How can a nanobody grip a helical surface where leucine, isoleucine, valine and methionine lie among charged and polar side chains? It has to shield the greasy groups from water without crowding them or stranding a charge. That is the problem at this site on a flagellar basal-body/hook protein C-terminal domain-containing protein from Alphaproteobacteria.

The target sequence is: MKIVTTALSGLMANQQRLETSAQNIVNANSTGNRDTVFQPQRTVLSPAPNGSGVVALTSPVSPASFPAFQPDSPNADEAGLVETPNVSLIGEIVEMKSAEASYKASLRLLETAQDLSEQLLDTGDRDERG

The starting nanobody is: EVQLVESGGGLVQPGRSLTLSCAASGFISSIAATGWYRQAPGKQRELVAAILGSITAYADSVKGRFTISRDNAKNSIYLQMNSLRPEDTALYYCAALLEDLDSLWYWGQGTQVTVSS

Backbone model:
């Protein structure tokens, strides 16, 4: 029960981390003005209030964007500046890989719970023979 | 260096289907993300669909109509575009993000898709 709940919370929370980083990665070049530039998000994990597992907390990155000199951009202002999303591609790749590893750890926790249950069934089966 | 070559674009009538292909060649390290972007005249390049590890992402405007797929044996990705609309008219680019210190998107030359009656 608690092992399954913890593993499921980890799967769900790390899936959110993966999706957040994926969106930041694919939108890292979505420049614009203050009104149209992609708003990156950040997801962090927090211990669940009930003490069993984790929850995902997603919030906007601040600042959302930085001005960049791109005078050839169709979105450039008269000074040649666009708003560029505040996304570190290296940072997002690391985050995505970390979230994937944590997701896999949650799957291994489910496998361990399954193996322990199977082991208990084998022990019960041998006792019944004996 | 990775090289990306798109193919499969063309002129089609609204409601029809089209399949885009992208072949990757050259030295290909670990790929963090790969997918399709499009750019209509006077607009920014926008995401269409991408594969990032176990995740597939789609733009809202194409969900349910477009499907991205990957064939690792052929180092290729594909975009199946169904129920095409005039709004889908754009230059479609294949893109890849490699897991290296540069952390830059690599782009193909683009293939034109025009949806017109």
């Amino acid at each position: 029960m608690k092992i399954v709940t913890t593993a499921l919370s980890g799967l769900m929370a790390n899936q959110q981390r993966l999706e957040t980083s994926a969106q930041n990665i694919v939108n890292a070049n979505s420049t614009g003005n203050r009104d149209t530039v992609f708003q990156p998000q950040r997801t962090v994990l927090s211990p669940a209030p009930n003490g069993s597992g984790v929850v995902a907390l997603t919030s906007p990155v601040s600042p959302a964007s930085f001005p960049a000199f791109q005078p050839d951009s169709p979105n450039a202002d008269e000074a040649g500046l666009v708003e560029t999303p505040n996304v570190s591609l290296i940072g997002e790749i690391v985050e995505m890989k970390s979230a994937e590893a944590s997701y896999k750890a949650s799957l291994r926790l489910l496998e361990t719970a399954q193996d322990l249950s199977e082991q208990l069934l084998d022990t019960g089966d041998r006792d019944e023979r004996g | 260096e990775v090289q990306l070559v798109e193919s499969g674009g063309g002129l089609v009538q609204p409601g029809r289907s089209l399949t885009l292909s992208c072949a990757a060649s050259g030295f290909i390290s670990s790929i963090a993300a790969t997918g399709w972007y499009r750019q209509a005249p006077g607009k920014q390049r926008e995401l269409v669909a991408a594969i990032l590890g176990s995740i597939t992402a789609y733009a809202d405007s194409v969900k349910g109509r477009f499907t991205i797929s990957r064939d690792n044996a052929k180092n290729s990705i594909y975009l199946q575009m169904n129920s095409l609309r005039p709004e889908d008219t754009a230059l479609y680019y294949c893109a890849a993000l490699l897991e290296d210190l540069d952390s830059l998107w690599y782009w193909g030359q683009g293939t034109q898709v025009t949806v017109s009656s």

Every structure and effect described here is predicted, and none rests on a measurement. Residues are numbered sequentially along each chain, not by an antibody scheme. Each variant makes one change in the binder and is compared with the running best, initially the starting nanobody.

What does Leu52Val do in the binder's CDR2 loop? Computed binding goes up, and this variant becomes the running best. Leucine lies against target Ala22, Ile25, Val26 and Met96, whereas valine keeps only Ala22 and Ile25. Lost contacts do not explain a gain, but the shorter side chain may fit more comfortably.

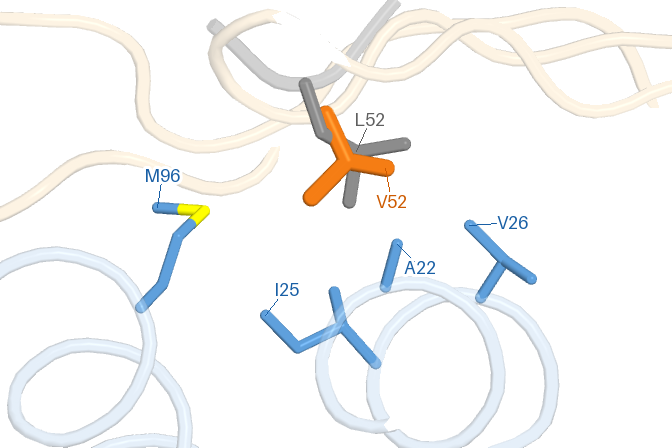
Leu52Val is shown with target Ala22, Ile25, Val26 and Met96, with the old side chain gray, the new one orange and target residues blue. In every panel, a dashed line is a polar contact in that particular model; the text goes by what most predictions agree on, which may be fewer bonds.

How does nearby Ala50Pro fare? It is computed to be strongly unfavorable, so alanine stays. Ala50 only grazes target Val26, yet with proline no reliable complex is predicted. Proline restricts the backbone and lacks an amide hydrogen, so it may distort the start of CDR2.

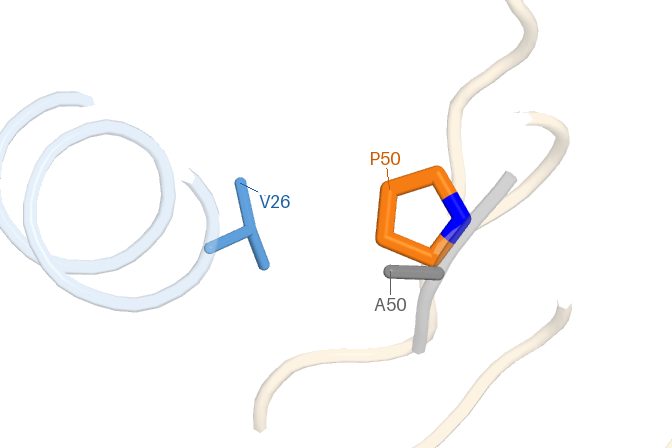
Ala50Pro is shown with target Val26.

What about Ser103Ala in CDR3? Computed binding is essentially unchanged, and serine is kept. Serine rests on target Ile90, while alanine touches both Leu89 and Ile90. The hydroxyl appears dispensable.

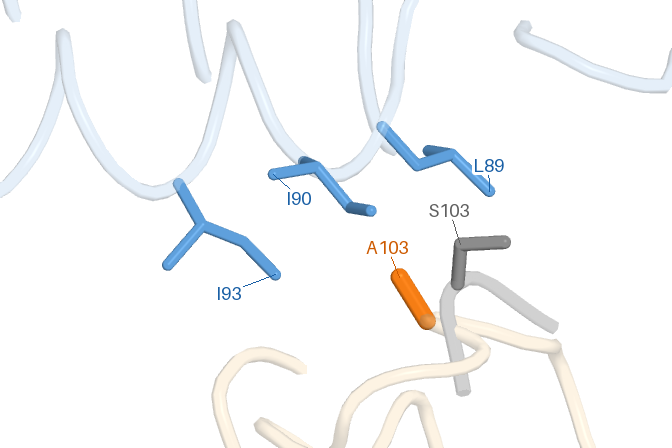
Ser103Ala appears beside target Leu89, Ile90 and Ile93.

What follows from Leu97Ser, also in CDR3? The variant is expected to be a much weaker binder and is set aside. Leucine nestles against target Leu89 and Ile93, and with serine the binder cannot be placed with confidence. A small polar group probably leaves this greasy patch uncovered.

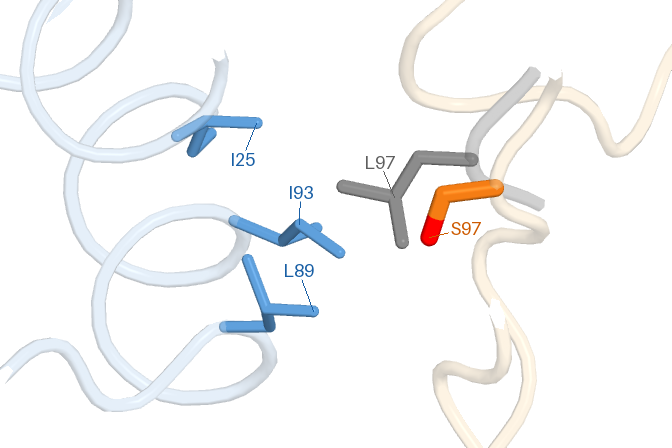
Leu97Ser is drawn with target Ile25, Leu89 and Ile93.

Does Ala57Leu in CDR2 make a difference? It is computed to be favorable and joins Val52 in the running best. Alanine hardly reaches target Gln23, whereas leucine settles on Ala22 and Val26, plausibly burying more nonpolar surface. Binder Ser54 also gains a hydrogen bond to target Glu100, which may contribute.

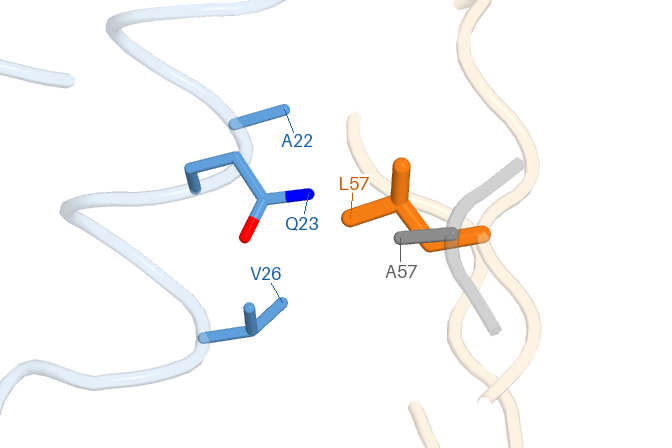
Ala57Leu is shown with target Ala22, Gln23 and Val26.

What happens with Ser54Asp in the same loop? Computed binding holds about level, so serine remains. Its backbone and side-chain hydrogen bonds with target Glu100 give way to two negative charges close together. Elsewhere, binder Gln44 gains a hydrogen bond to the backbone of target Thr31, binder Ile55 meets target Glu19, and binder Val52 trades target Ile25 for Met96. These shifts may offset the repulsion.

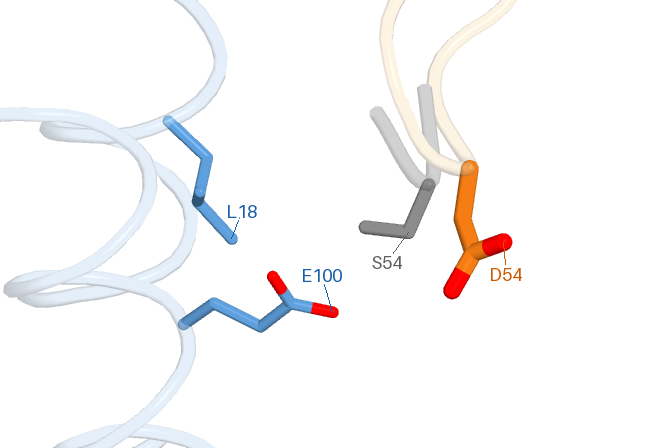
Ser54Asp appears with target Leu18 and Glu100.

How does Ser103Ala behave now that the binder carries Leu57? It is again computed to be neutral and is not adopted. As before, alanine adds target Leu89 to the existing contact with Ile90, with no evident benefit.

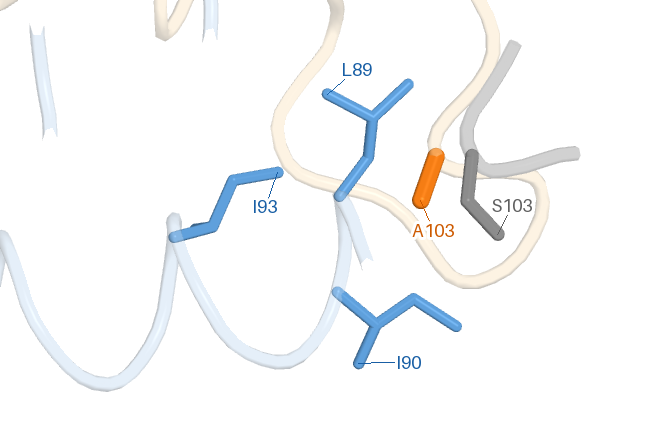
Ser103Ala is drawn with target Leu89, Ile90 and Ile93.

What is the effect of Ala32Phe in CDR1? This variant is expected to be a stronger binder and becomes the running best. Alanine touches only target Ile93, while the ring spans Ile93 and Met96, probably filling spare hydrophobic space. Binder Val52 also picks up target Met96, and binder Leu57 reaches target Gln23. Binder Ser54 loses its hydrogen bonds to target Glu100, suggesting that they are not essential.

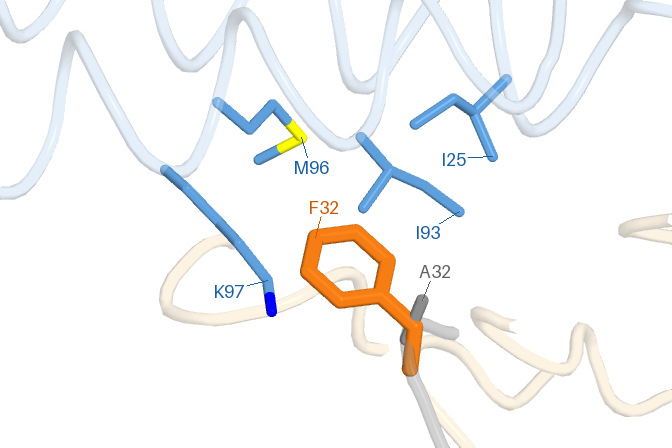
Ala32Phe is shown among target Ile25, Ile93, Met96 and Lys97.

Where does Val52Tyr lead? Computed binding goes down sharply, and valine is retained. Valine sits against target Ala22, Ile25 and Met96, while tyrosine yields no trustworthy arrangement of the complex. Since valine also outperforms leucine, space here is probably tight.

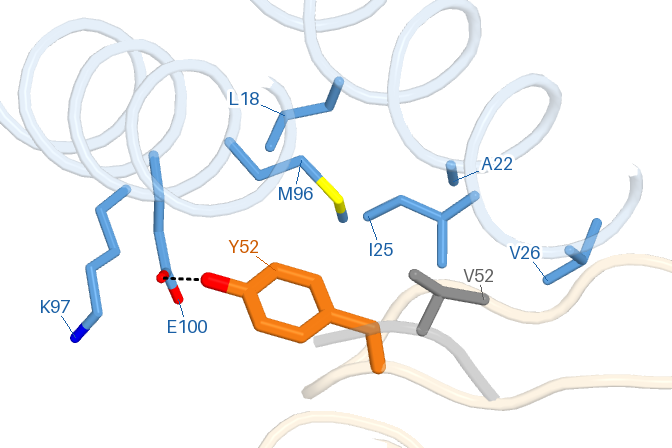
Val52Tyr appears with target residues including Ala22, Ile25, Val26 and Met96.

Does Asp100Ser in CDR3 matter? Computed binding scarcely moves, and aspartate stays. Both side chains merely brush target Ile90, so removing the charge seems to alter little at the interface.

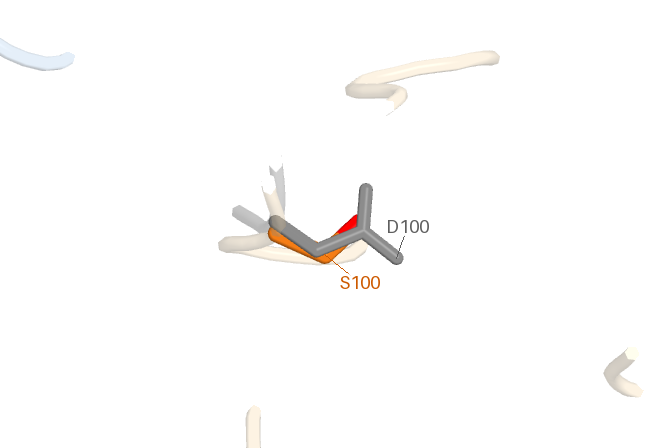
Asp100Ser is shown with no target residue close enough to draw.

And Asp100Leu? It too is computed to be neutral and is left out. Leucine makes the same marginal contact with target Ile90, and a hydrophobic group presumably offers little without a surface to cover.

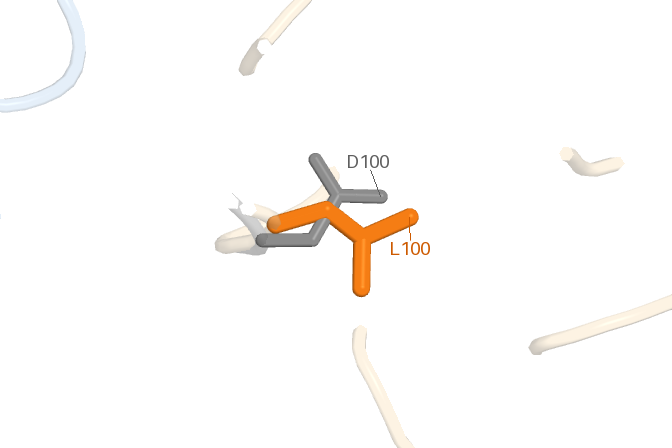
Asp100Leu appears with no target residue near enough to include.

What does Ile55Val do in CDR2? The variant is expected to bind about equally well, and isoleucine is kept. Both residues contact target Leu18, Ala22 and Met96, so the extra carbon of isoleucine seems unnecessary.

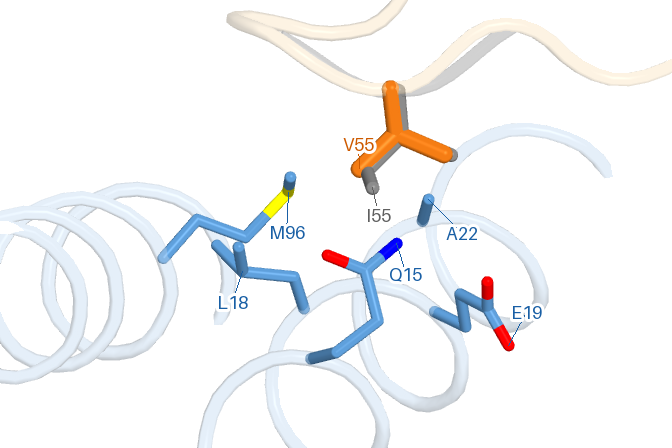
Ile55Val is drawn with target Gln15, Leu18, Glu19, Ala22 and Met96.

How does Ile55His compare? It is computed to be unfavorable and is dropped. Histidine keeps target Leu18 but loses Ala22 and Met96, and binder Leu57 parts from target Gln23. A flat, polar ring apparently suits this patch less well than either branched aliphatic side chain.

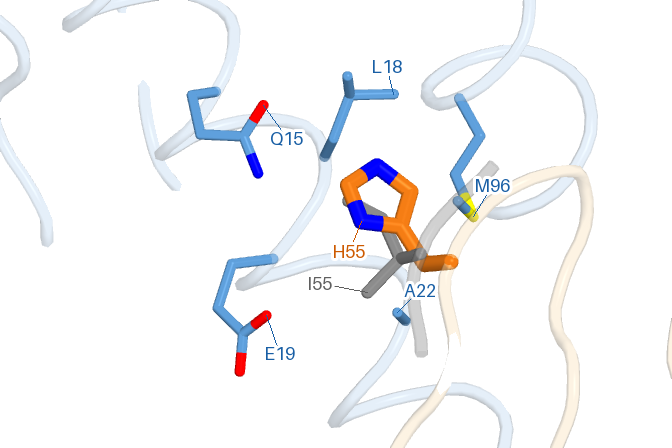
Ile55His is shown with target Gln15, Leu18, Glu19, Ala22 and Met96.

What comes of Ser103Asp? Computed binding stays much the same, so the running best keeps serine. Where serine simply touches target Ile90, aspartate lies against Leu89 and Ile90 and hydrogen-bonds to their backbone. The cost of taking a carboxylate out of water may cancel that gain.

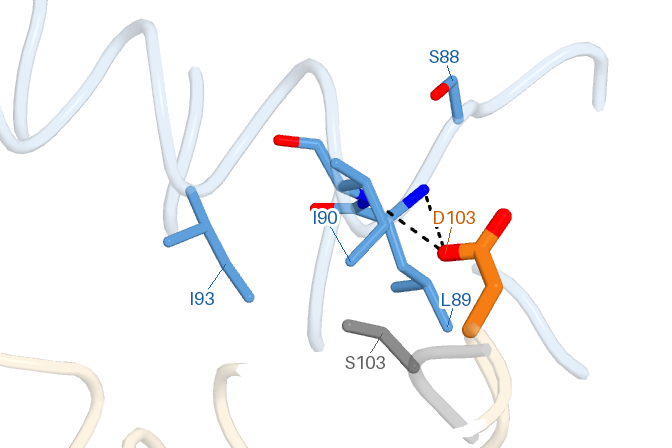
Ser103Asp appears beside target Ser88, Leu89, Ile90 and Ile93.

How does the design respond to Leu97Tyr? Computed binding goes down, and leucine stays. Tyrosine preserves the contacts with target Leu89 and Ile93, but binder Trp105 loses its hydrogen bond to the backbone of target Ile25, while binder Ile55 gains contact with target Glu19. The ring may cover the patch better than serine does, yet be bulky enough to displace its neighbors.

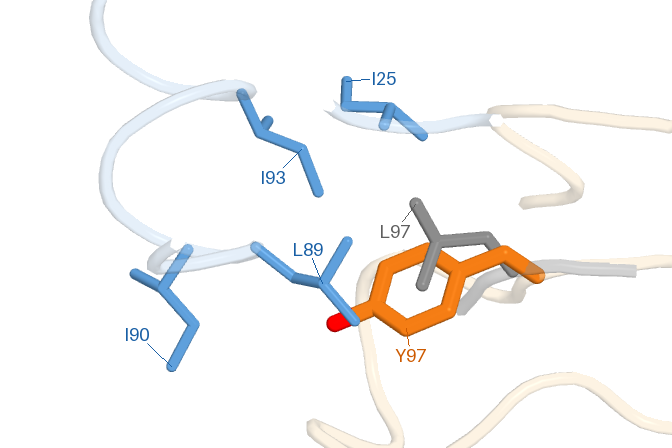
Leu97Tyr is drawn with target Ile25, Leu89, Ile90 and Ile93.

What about Phe32Tyr? It is expected to give a comparable binder, and phenylalanine remains. Either ring covers target Ile93 and Met96, and with tyrosine, binder Trp105 also touches target Val26. The added hydroxyl appears to be tolerated without helping.

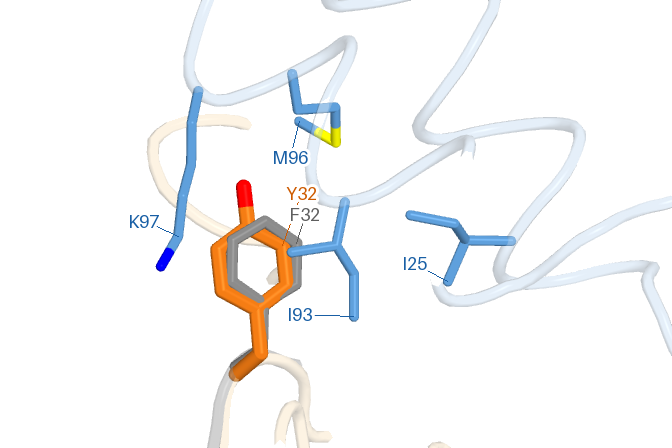
Phe32Tyr is shown with target Ile25, Ile93, Met96 and Lys97.

What does Leu98Trp do in CDR3? The change is computed to be neutral and is not carried forward. Leucine only skims target Ile93, and tryptophan finds no lasting contact, so this position probably contributes little.

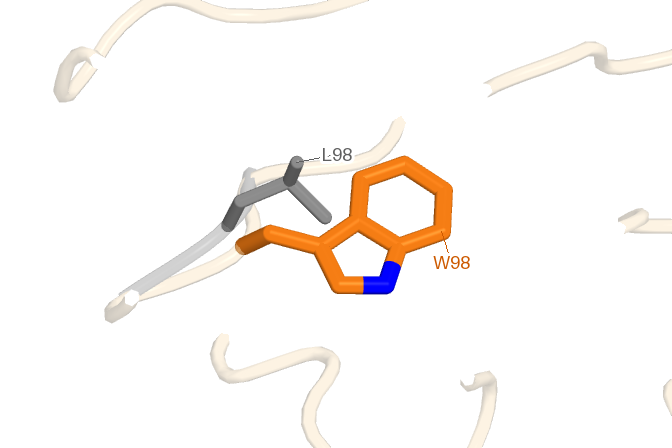
Leu98Trp appears with no target residue close enough to draw.

How does neighboring Glu99Asp fare? Computed binding is about the same, and glutamate is retained. The shorter aspartate gives up contact with target Ile93 but keeps the salt bridge to target Lys97. Both residues are acidic, so the value of the bridge itself remains untested.

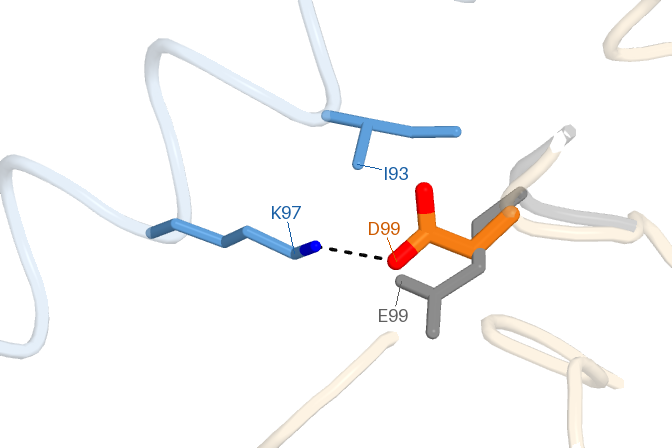
Glu99Asp is shown with target Ile93 and Lys97.

The best design overall combines Leu52Val, Ala57Leu and Ala32Phe. It is expected to be a much stronger binder than the start, and its interface is predicted with confidence.

Its sequence is: EVQLVESGGGLVQPGRSLTLSCAASGFISSIFATGWYRQAPGKQRELVAAIVGSITLYADSVKGRFTISRDNAKNSIYLQMNSLRPEDTALYYCAALLEDLDSLWYWGQGTQVTVSS

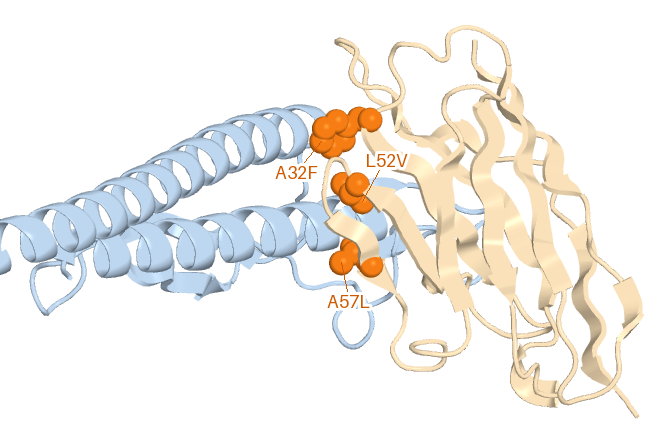
The whole final complex is shown with the target pale blue, the binder pale orange and the side chains that differ from the start as orange spheres.

The predictions favor hydrophobic side chains sized to each part of this site. On the binder, that means an aromatic ring at 32 over target Ile93 and Met96, and a compact valine at 52 against target Ala22, Ile25 and Met96. It also means isoleucine or valine at 55 on target Leu18, Ala22 and Met96, leucine at 57 along target Ala22, Gln23 and Val26, and leucine at 97 against target Leu89 and Ile93.

Around this core, binder Tyr37 and Trp105 hydrogen-bond to the target backbone at Val26 and Ile25, binder Leu47 rests on target Val26, and binder Gln44 hydrogen-bonds to target Asn75, though none of these is varied. Either acid at binder position 99 pairs with target Lys97, and the changes tried at 54, 98, 100 and 103 make little computed difference. The predictions argue against proline at binder position 50, leucine or especially tyrosine at 52, histidine at 55, and tyrosine or especially serine at 97.